Substitutions in an antibody Fv modelled against a bacterial GIY-YIG domain-containing protein

Target sequence: MKSKKTAANKSWVVYLLRCNDNSIYTGCTNDIEKRLIAHSKGTASKYTRAKRPVKLLKISRHMNRKEAMRLEIEIKKMPKEKKIVALG

Starting heavy (HC) and light (LC) chains, each numbered sequentially: VH: QVHLVQSGAEVKEPGSSVTVSCKASGGDFRTYVISWVRQAPGQGLEWMGGIILIFGKATSAQRFQGRVTFTADESTTTVYMDLSSLRSDDTAVYYCARGDIYLYLGGGTLYVSAFVSWGQGTLVTVSS VL: EIVMTQSPATLSLSSGERATLSCRASRSVGTSLAWYQQKPGQAPRLLIYDASRLQTGFSARFAGSGSGTEFTLTISSLQSEDSAIYYCQQYLNFGSLTFGQGTKVEIK

Structure prediction before any mutation:
């Protein structure tokens, strides 16, 4: 049998947050509401706990988990000004 | 620049329903919070409710609960307001308006900004 | 609900004068307070957000101040293009947003 991953769950998104110091945080999740609340509490990541995000800038189309994790890694490597365009 | 373009004016009979559309262009549609604000002739502004697109959550002002519905179509980047059981005092200009989602630092909550973009307005006239 | 009360209803001044518009909230809204400018036949435009932050595209002649329950919009040198109705609006919690009744500013 061929791979069954072609019908993979497309519940994942990649998102960008603007932080207090105007830097951009990149993350991925399958529950954006829960994840944003965690960022607001300061419990989502070390980066956003230190930098404290203030605004949701952009969110990707839905994709499977592997695609989201790969895209997140690629965007984290990019210069700030290119990150928003990359989620296109 | 985010632009909001609304559907054209409507004349309706009492007891009927109306749908007003609001098409967004520019920016990232999924991050928007779209509110609806109406203004009766010669009167002030009244918030009716709105939809937080990323969560798919709609809310309405208490006085419109049961009569108004907010929906969205991501493929056309369009938000819709459906108002039912129309009466003469529903005659107004209906605006869509966009806010952004902000994280309240340390509070564990999200908030919606002031209305940074507005549609051109749609006159709905309810005749007798 | 939080009731927003504006005063005066109409402010009629000469060009170049200082205009002062007041907005009171029935309960504290912190700094979650906006001002909008609306000209005849047009949609409102966001002028001030977070009580005191000027929106891009407006002259620094406009200034907002206040917190809690009392807020002020000031126009330092009134110009003819400033003739409009100004609305304050609280946005403390999404789901219960309210506007003031408006203040009409006109040039004599």
């Amino acid at each position: 049998m061929k791979s069954k991953k072609t019908a993979a769950n497309k519940s994942w998104v990649v998102y960008l947050l603007r932080c207090n110091d105007n830097s951009i945080y990149t993350g991925c999740t399958n529950d954006i509401e829960k994840r944003l609340i965690a960022h607001s509490k300061g419990t989502a990541s070390k980066y956003t706990r230190a930098k404290r995000p203030v605004k949701l800038l952009k969110i990707s189309r839905h994709m499977n988990r592997k695609e989201a994790m790969r895209l997140e890694i690629e965007i984290k490597k990019m210069p700030k000004e290119k990150k928003i365009v990359a989620l296109g | 620049q985010v632009h909001l373009v609304q559907s054209g004016a409507e004349v309706k009979e009492p007891g009927s329903s109306v749908t007003v559309s609001c098409k967004a262009s520019g920016g990232d549609f999924r991050t928007y919070v779209i509110s609806w604000v109406r203004q009766a002739p010669g009167q002030g502004l009244e918030w009716m409710g709105g939809i937080i697109l990323i969560f798919g959550k709609a809310t309405s002002a208490q006085r419109f609960q049961g009569r108004v519905t907010f929906t969205a179509d991501e493929s056309t980047t369009t938000v819709y307001m459906d108002l039912s059981s129309l009466r003469s005092d529903d005659t107004a200009v209906y605006y869509c308006a966009r806010g952004d989602i902000y994280l309240y630092l340390g509070g564990g909550t999200l908030y919606v900004s002031a209305f940074v973009s507005w549609g051109q307005g749609t006159l709905v006239t309810v005749s007798s | 609900e939080i009731v927003m009360t504006q005063s005066p209803a109409t402010l009629s001044l000469s060009s170049g004068e200082r205009a002062t518009l007041s907005c009171r909230a029935s309960r504290s809204v912190g700094t979650s307070l906006a001002w909008y400018q609306q000209k005849p036949g047009q949609a409102p435009r966001l002028l001030i957000y977070d009580a005191s932050r000027l929106q891009t595209g407006f002259s620094a002649r406009f200034a907002g101040s206040g917190s809690g329950t009392e807020f002020t919009l000031t126009i330092s040198s009134l110009q003819s293009e400033d003739s409009a109705i100004y609305y304050c609006q609280q946005y403390l919690n999404f789901g219960s947003l309210t506007f003031g009744q408006g203040t009409k500013v006109e040039i004599k």

All structures and outcomes below were computed by structure prediction, and binding was never measured.

The first variant carried HC L103I. L103 packed against target H39, S40, P53 and V54 and formed a backbone hydrogen bond with V54. The substitution left the score essentially unchanged. Isoleucine kept the hydrogen bond and exchanged P53 for target L17, while HC Y104 took up P53, which may have compensated. The starting design remained the parent sequence.

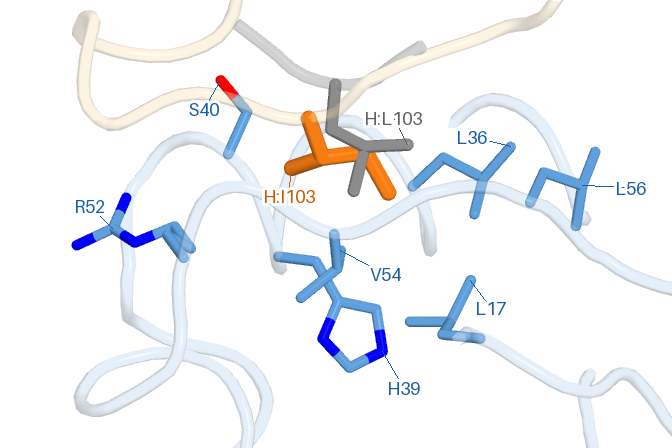
HC L103I near target L17, H39, S40 and V54, with the old side chain in gray, the new one in orange and target residues in blue. Here and below, any dashes link polar atoms that lie close in one sampled model; only those that persist from model to model count as bonds in the text.

HC G107Y replaced a glycine that only grazed target S40. This variant scored on a par with the parent sequence and was not retained. The tyrosine found no lasting contact with the target, so its ring apparently added nothing to the interface.

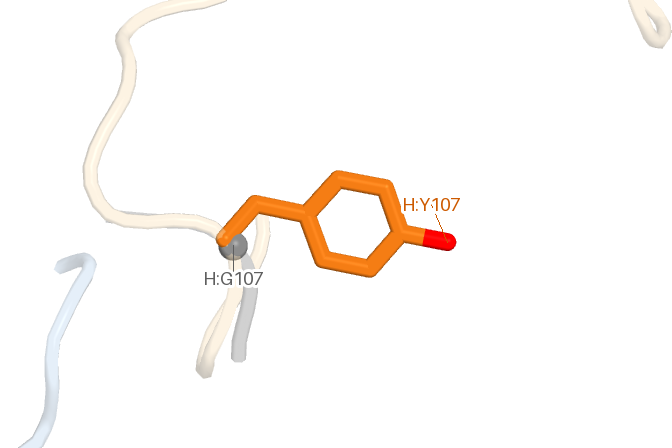
HC G107Y, with no target residue close enough to be drawn.

HC I101T altered a residue that packed against target L56 and was hydrogen-bonded to it, backbone to backbone. The substitution was predicted to destabilize the complex and was discarded. The model could not place this variant reliably. Threonine is smaller and more polar than isoleucine and probably made a poorer neighbor for the leucine.

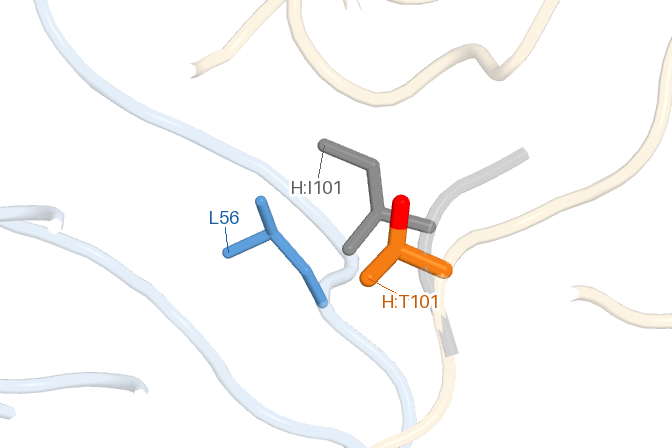
HC I101T beside target L56.

HC K57R/I101L/G106R/L110F changed four positions at once. K57 formed a salt bridge with target E33, I101 and G106 made backbone hydrogen bonds with target L56 and S40, respectively, and L110 packed against target L36 and I37. The combination was neither superior nor inferior by the score, and the parent sequence stood. R57 preserved the salt bridge, and L101 kept its hydrogen bond without the packing. R106 had no persistent contact, and F110 only brushed S40. HC L103 gained target L17 and L36, possibly offsetting these losses, but the individual effects could not be separated.

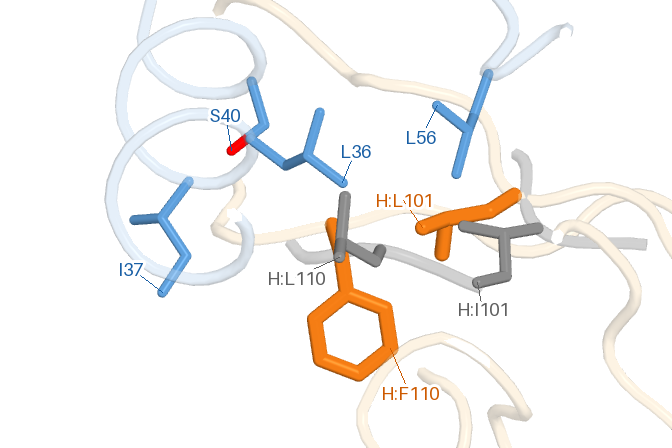
HC I101L and L110F with target L36, I37, S40 and L56.

HC L105I modified a residue lying against target R52. Predicted stability was about the same, and the substitution was not kept. Isoleucine also packed against R52, and HC L103 gained a contact with target L36. The two isomers seemed to offer the arginine an equivalent nonpolar surface.

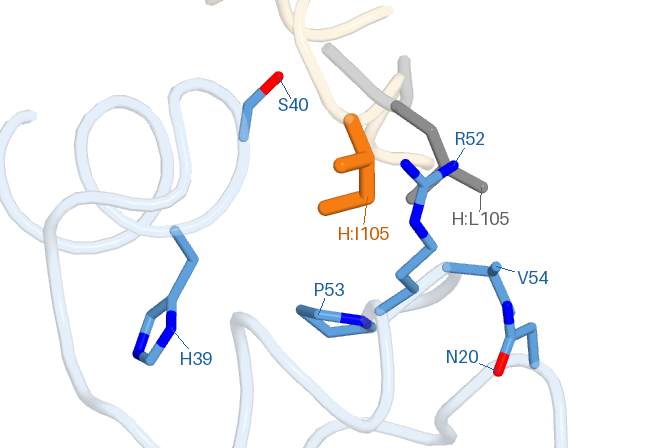
HC L105I near target S40, R52 and P53.

In CDR-H1, HC D28Y replaced an aspartate that packed against target K58 and hydrogen-bonded to the backbone of target I59. The score showed no appreciable change, so aspartate stayed. Tyrosine retained K58 and reached target I84 but lost the hydrogen bond, suggesting an even trade between polar and packing contacts.

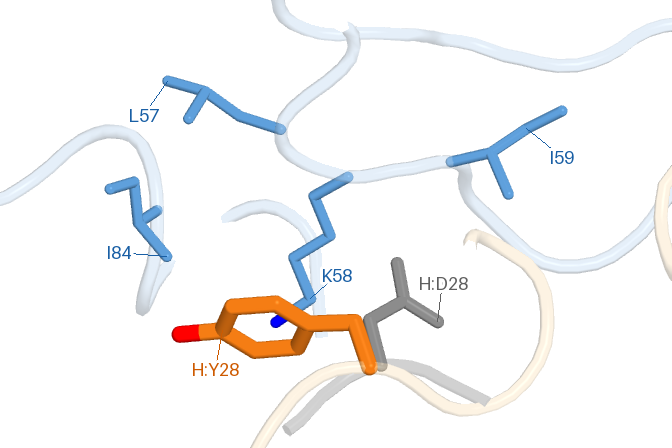
HC D28Y with target K58, I59 and I84.

HC T31D introduced a charge where threonine packed against target L56 and K58. The variant was inferior by the score and was dropped. No dependable binding geometry emerged. Although aspartate could in principle pair with K58, the cost of shielding a carboxylate from water next to L56 may have outweighed that attraction.

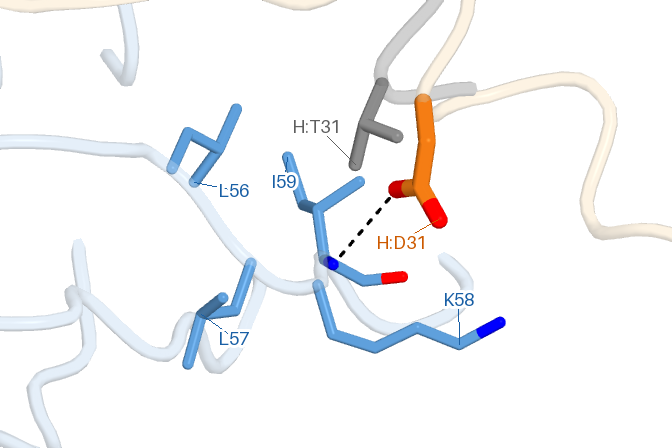
HC T31D near target L56 and K58.

In CDR-H2, HC I54V shortened a side chain that rested on target I32 and I59. This substitution was predicted to stabilize the complex, and the variant became the parent sequence. Valine kept both contacts and added target L56. Nearby, HC D28 formed a salt bridge with target K58, while D28 and HC R30 lost their hydrogen bonds to the backbone of target I59 and S60. The smaller side chain may have let the loop settle more closely into this hydrophobic patch.

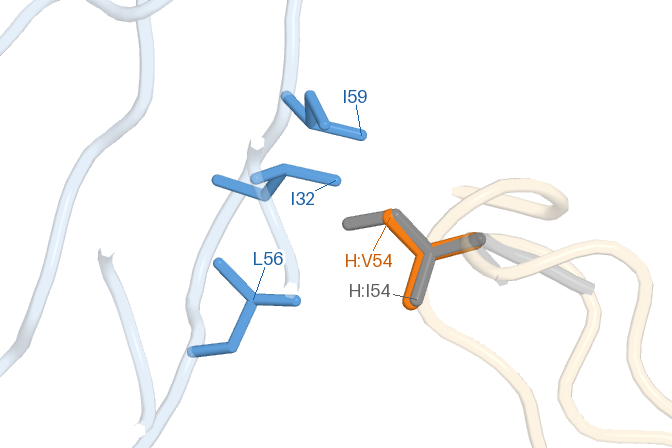
HC I54V with target I32, L56 and I59.

HC L105A removed most of the side chain that contacted target R52. By the score, the variant was level with the parent sequence, and it was not carried forward. Alanine still touched R52 and gained a backbone hydrogen bond with target S40, while the CDR-H1 contacts reverted toward their starting pattern. The tip of the leucine therefore appeared to contribute little.

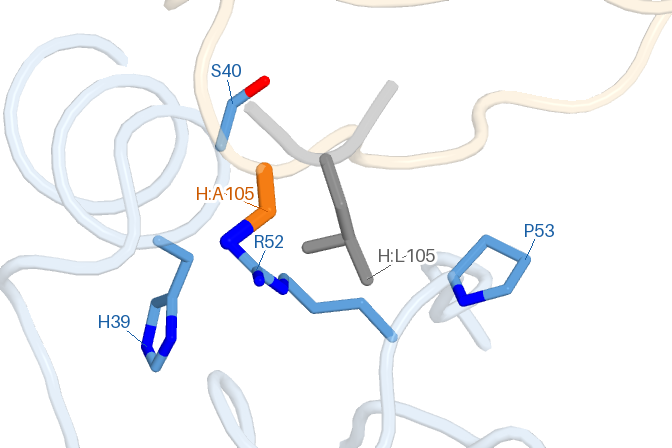
HC L105A near target S40 and R52.

HC L105F placed an aromatic ring at the same position, where leucine packed only against target R52. The variant was superior by the score and became the parent sequence, now carrying HC I54V/L105F. Phenylalanine contacted target G42, R49, R52 and P53. Its broad, flat ring, a good partner for arginine and proline, probably covered surface that the aliphatic residues had not reached. HC D28 also exchanged its salt bridge for the earlier hydrogen bond to target I59.

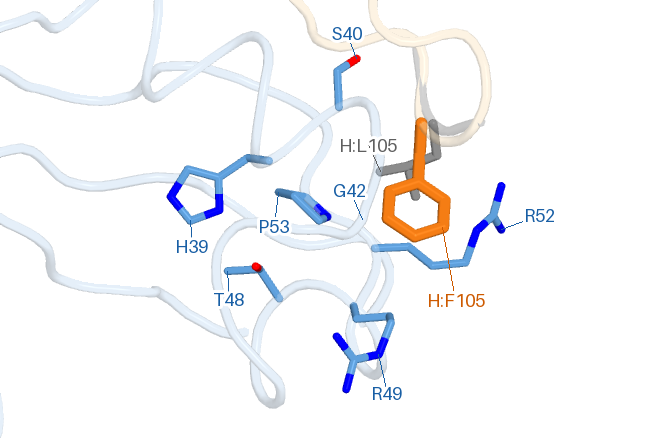
HC L105F with target G42, R49, R52 and P53.

HC R30K/T31A/Y102A/F105I spanned two loops. R30 packed against target I59, S60 and the like-charged R61, and hydrogen-bonded to the I59 backbone. T31 contacted target L56 and K58, Y102 lay on target K55, and F105 covered the patch around target R52. The set was predicted to destabilize the complex strongly and was rejected. Its placement was too uncertain for contacts to be assigned. All four side chains became smaller, so a cumulative loss of packing was plausible, although no single substitution could be blamed.

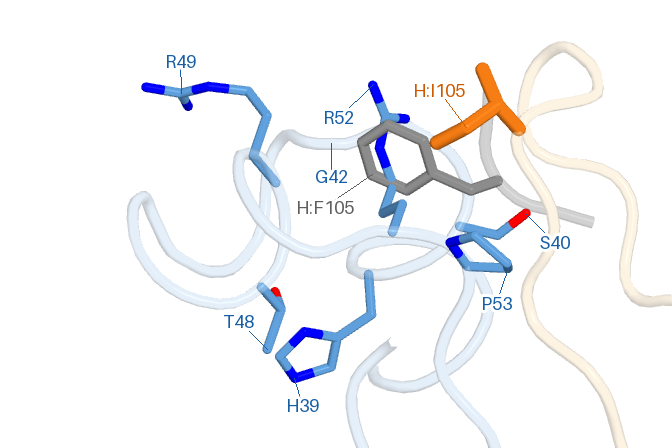
HC F105I near target G42, R49, R52 and P53.

HC L103I was tested again in the current parent sequence, where leucine contacted target H39, S40, P53, V54 and K55. This time it was inferior by the score, and leucine was retained. Isoleucine made the same contacts as before, but HC F105 lost target G42 and R49. Branching close to the backbone may have shifted the loop, which would have mattered little until there was a ring at position 105 to displace.

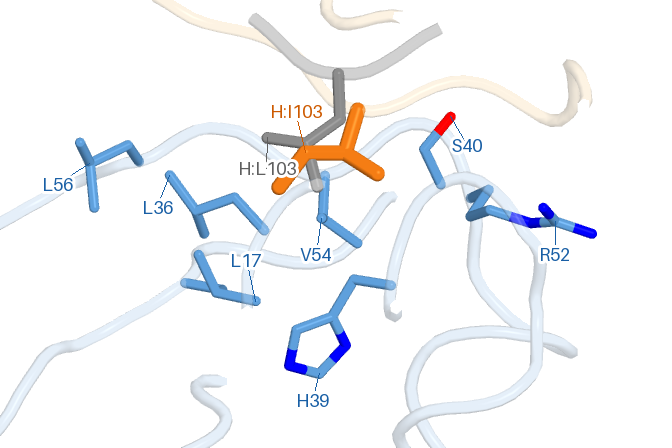
HC L103I with target L17, H39, S40 and V54.

HC Y102W enlarged the aromatic residue lying on target K55. The variant scored far below the parent sequence and was set aside. Tryptophan spread across target P53, V54 and K55, while HC L103 moved off P53 and K55 toward target L17 and L36. The indole may have crowded its neighbors in this version of the loop, but the contacts did not account for so large a drop.

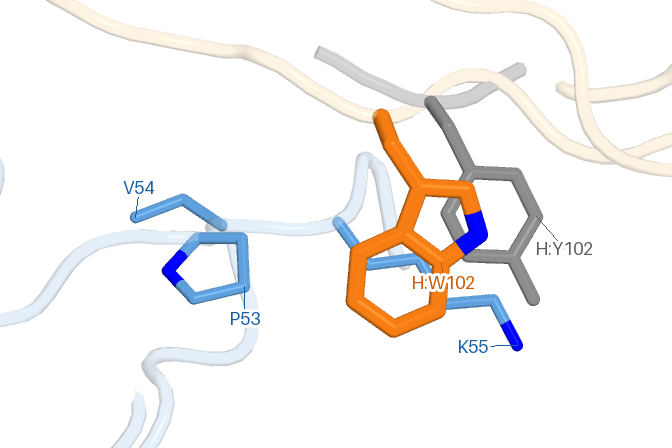
HC Y102W against target P53, V54 and K55.

HC T31Q/Y102W/L103H/F105Y involved the threonine beside target L56 and K58 and three CDR-H3 residues that together covered target H39, S40, G42, R49 and R52 through K55. The combination was markedly inferior by the score, leaving the parent sequence in place. No reliable arrangement of the complex was obtained. Y102W had already been unfavorable alone, and a polar histidine at the largely nonpolar site of L103 could have added to the penalty.

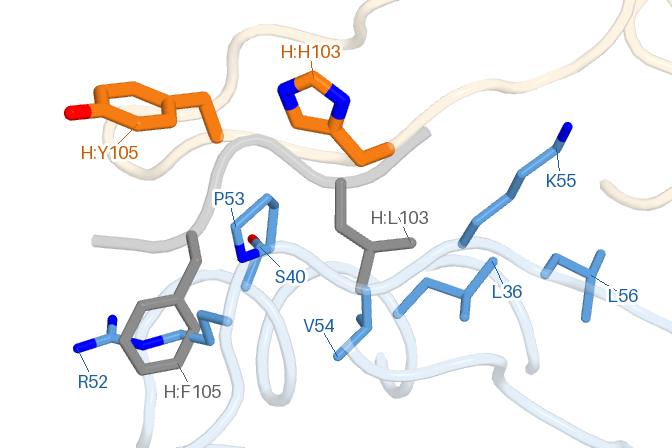
HC L103H and F105Y near target L36, S40 and R52 through L56.

HC Y104F removed the hydroxyl from a residue whose backbone hydrogen-bonded to target S40. A large destabilization was predicted, and tyrosine was kept. Phenylalanine packed against target P53, and the hydrogen bond was absent. Because that bond did not involve the hydroxyl and had been lost in an earlier variant at no net cost, the contacts left the result largely unexplained. The hydroxyl may have helped to shape the loop.

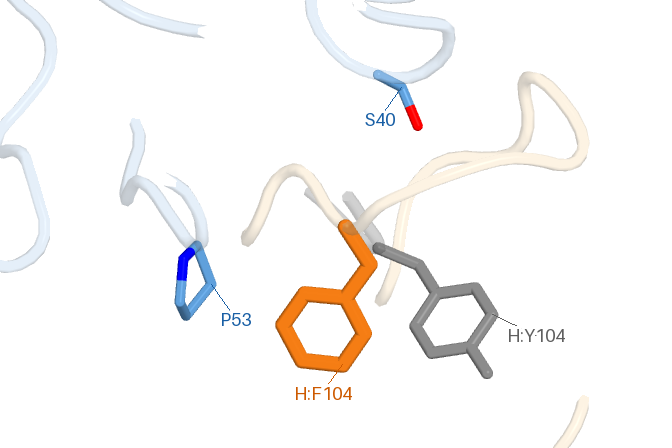
HC Y104F with target S40 and P53.

HC G108R put a long, charged side chain on a glycine that lightly touched target I37, S40 and K41. The variant was much inferior by the score and was not adopted. Arginine only skimmed S40, and the contacts of HC R30 and L103 were rearranged. The loop may have needed the flexibility of glycine here, and a positive charge near K41 could also have been unfavorable.

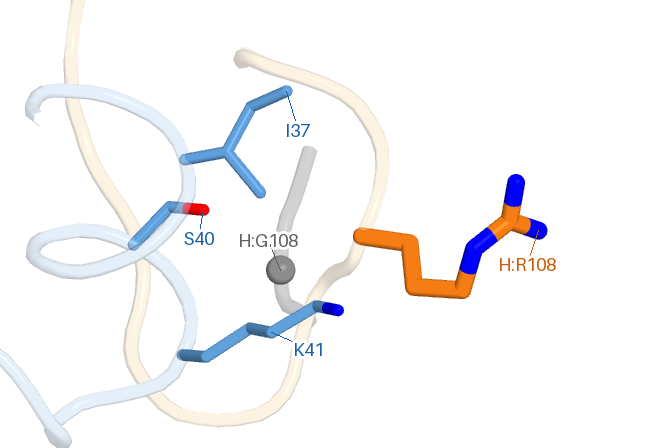
HC G108R near target I37, S40 and K41.

HC Y102W/F105P/L110E/Y111F was confined to CDR-H3. Y102 lay on target K55, F105 contacted target G42, R49, R52 and P53, L110 packed against target L36 and I37, and Y111 had no regular partner on the target. Together, the substitutions were predicted to stabilize the complex, and all four were carried forward. W102 again covered P53, V54 and K55, and P105 touched only R52. E110 made no sustained contact, while F111 now packed against I37. Since Y102W alone had been strongly unfavorable, its effect apparently depended on the surrounding loop. Proline may have favored a conformation that accommodated the indole, but no variant isolated this contribution.

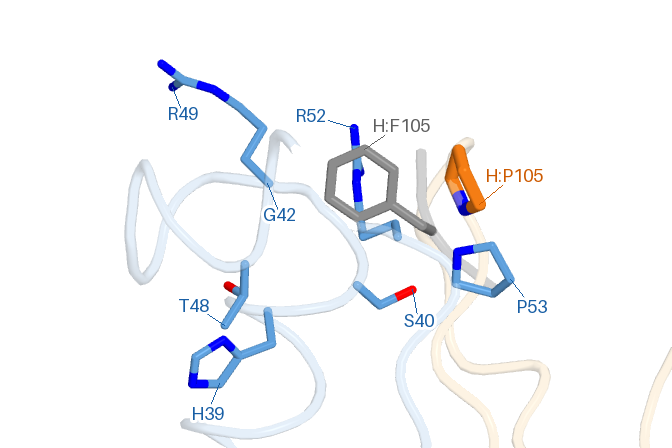
HC F105P near target G42, R49, R52 and P53.

This variant was the best overall. It carried HC I54V/Y102W/L105P/L110E/Y111F with an unchanged LC, had a confidently modelled interface, and was far superior to the starting design by the score.

Final sequences: VH: QVHLVQSGAEVKEPGSSVTVSCKASGGDFRTYVISWVRQAPGQGLEWMGGIILVFGKATSAQRFQGRVTFTADESTTTVYMDLSSLRSDDTAVYYCARGDIWLYPGGGTEFVSAFVSWGQGTLVTVSS VL: EIVMTQSPATLSLSSGERATLSCRASRSVGTSLAWYQQKPGQAPRLLIYDASRLQTGFSARFAGSGSGTEFTLTISSLQSEDSAIYYCQQYLNFGSLTFGQGTKVEIK

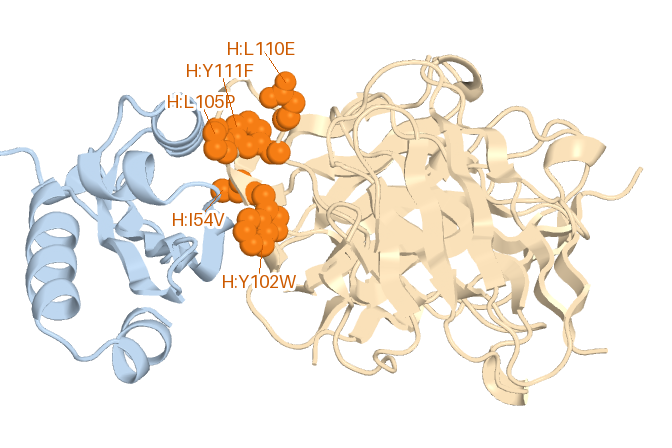
The final complex, with the target in pale blue, the binder in pale orange and side chains that differ from the start as orange spheres.

Overall, the predictions favored an HC-led interface in which HC I101 and L103 formed backbone hydrogen bonds with the target strand at L56 and V54. Nonpolar side chains suited both positions, with leucine preferred at 103. The target patch of I32, L36 and L56 was covered by HC V54 and F55, with valine favored over isoleucine at 54. Salt bridges from HC K57 to target E33 and from HC D100 to target K55 flanked these contacts, although their necessity was not tested. HC D28, R30 and T31 lay along target L56 to S60, and the glycine-rich part of CDR-H3 hydrogen-bonded to target S40.

Beside target R52, the predictions favored phenylalanine at HC 105 as a single substitution, or proline when accompanied by W102, E110 and F111, the last supplying a hydrophobic contact with target I37. They disfavored threonine at HC 101, aspartate at HC 31, loss of the HC Y104 hydroxyl, arginine at HC 108 and tryptophan at HC 102 on its own. CDR-H3 substitutions were therefore best judged in the context of the whole loop.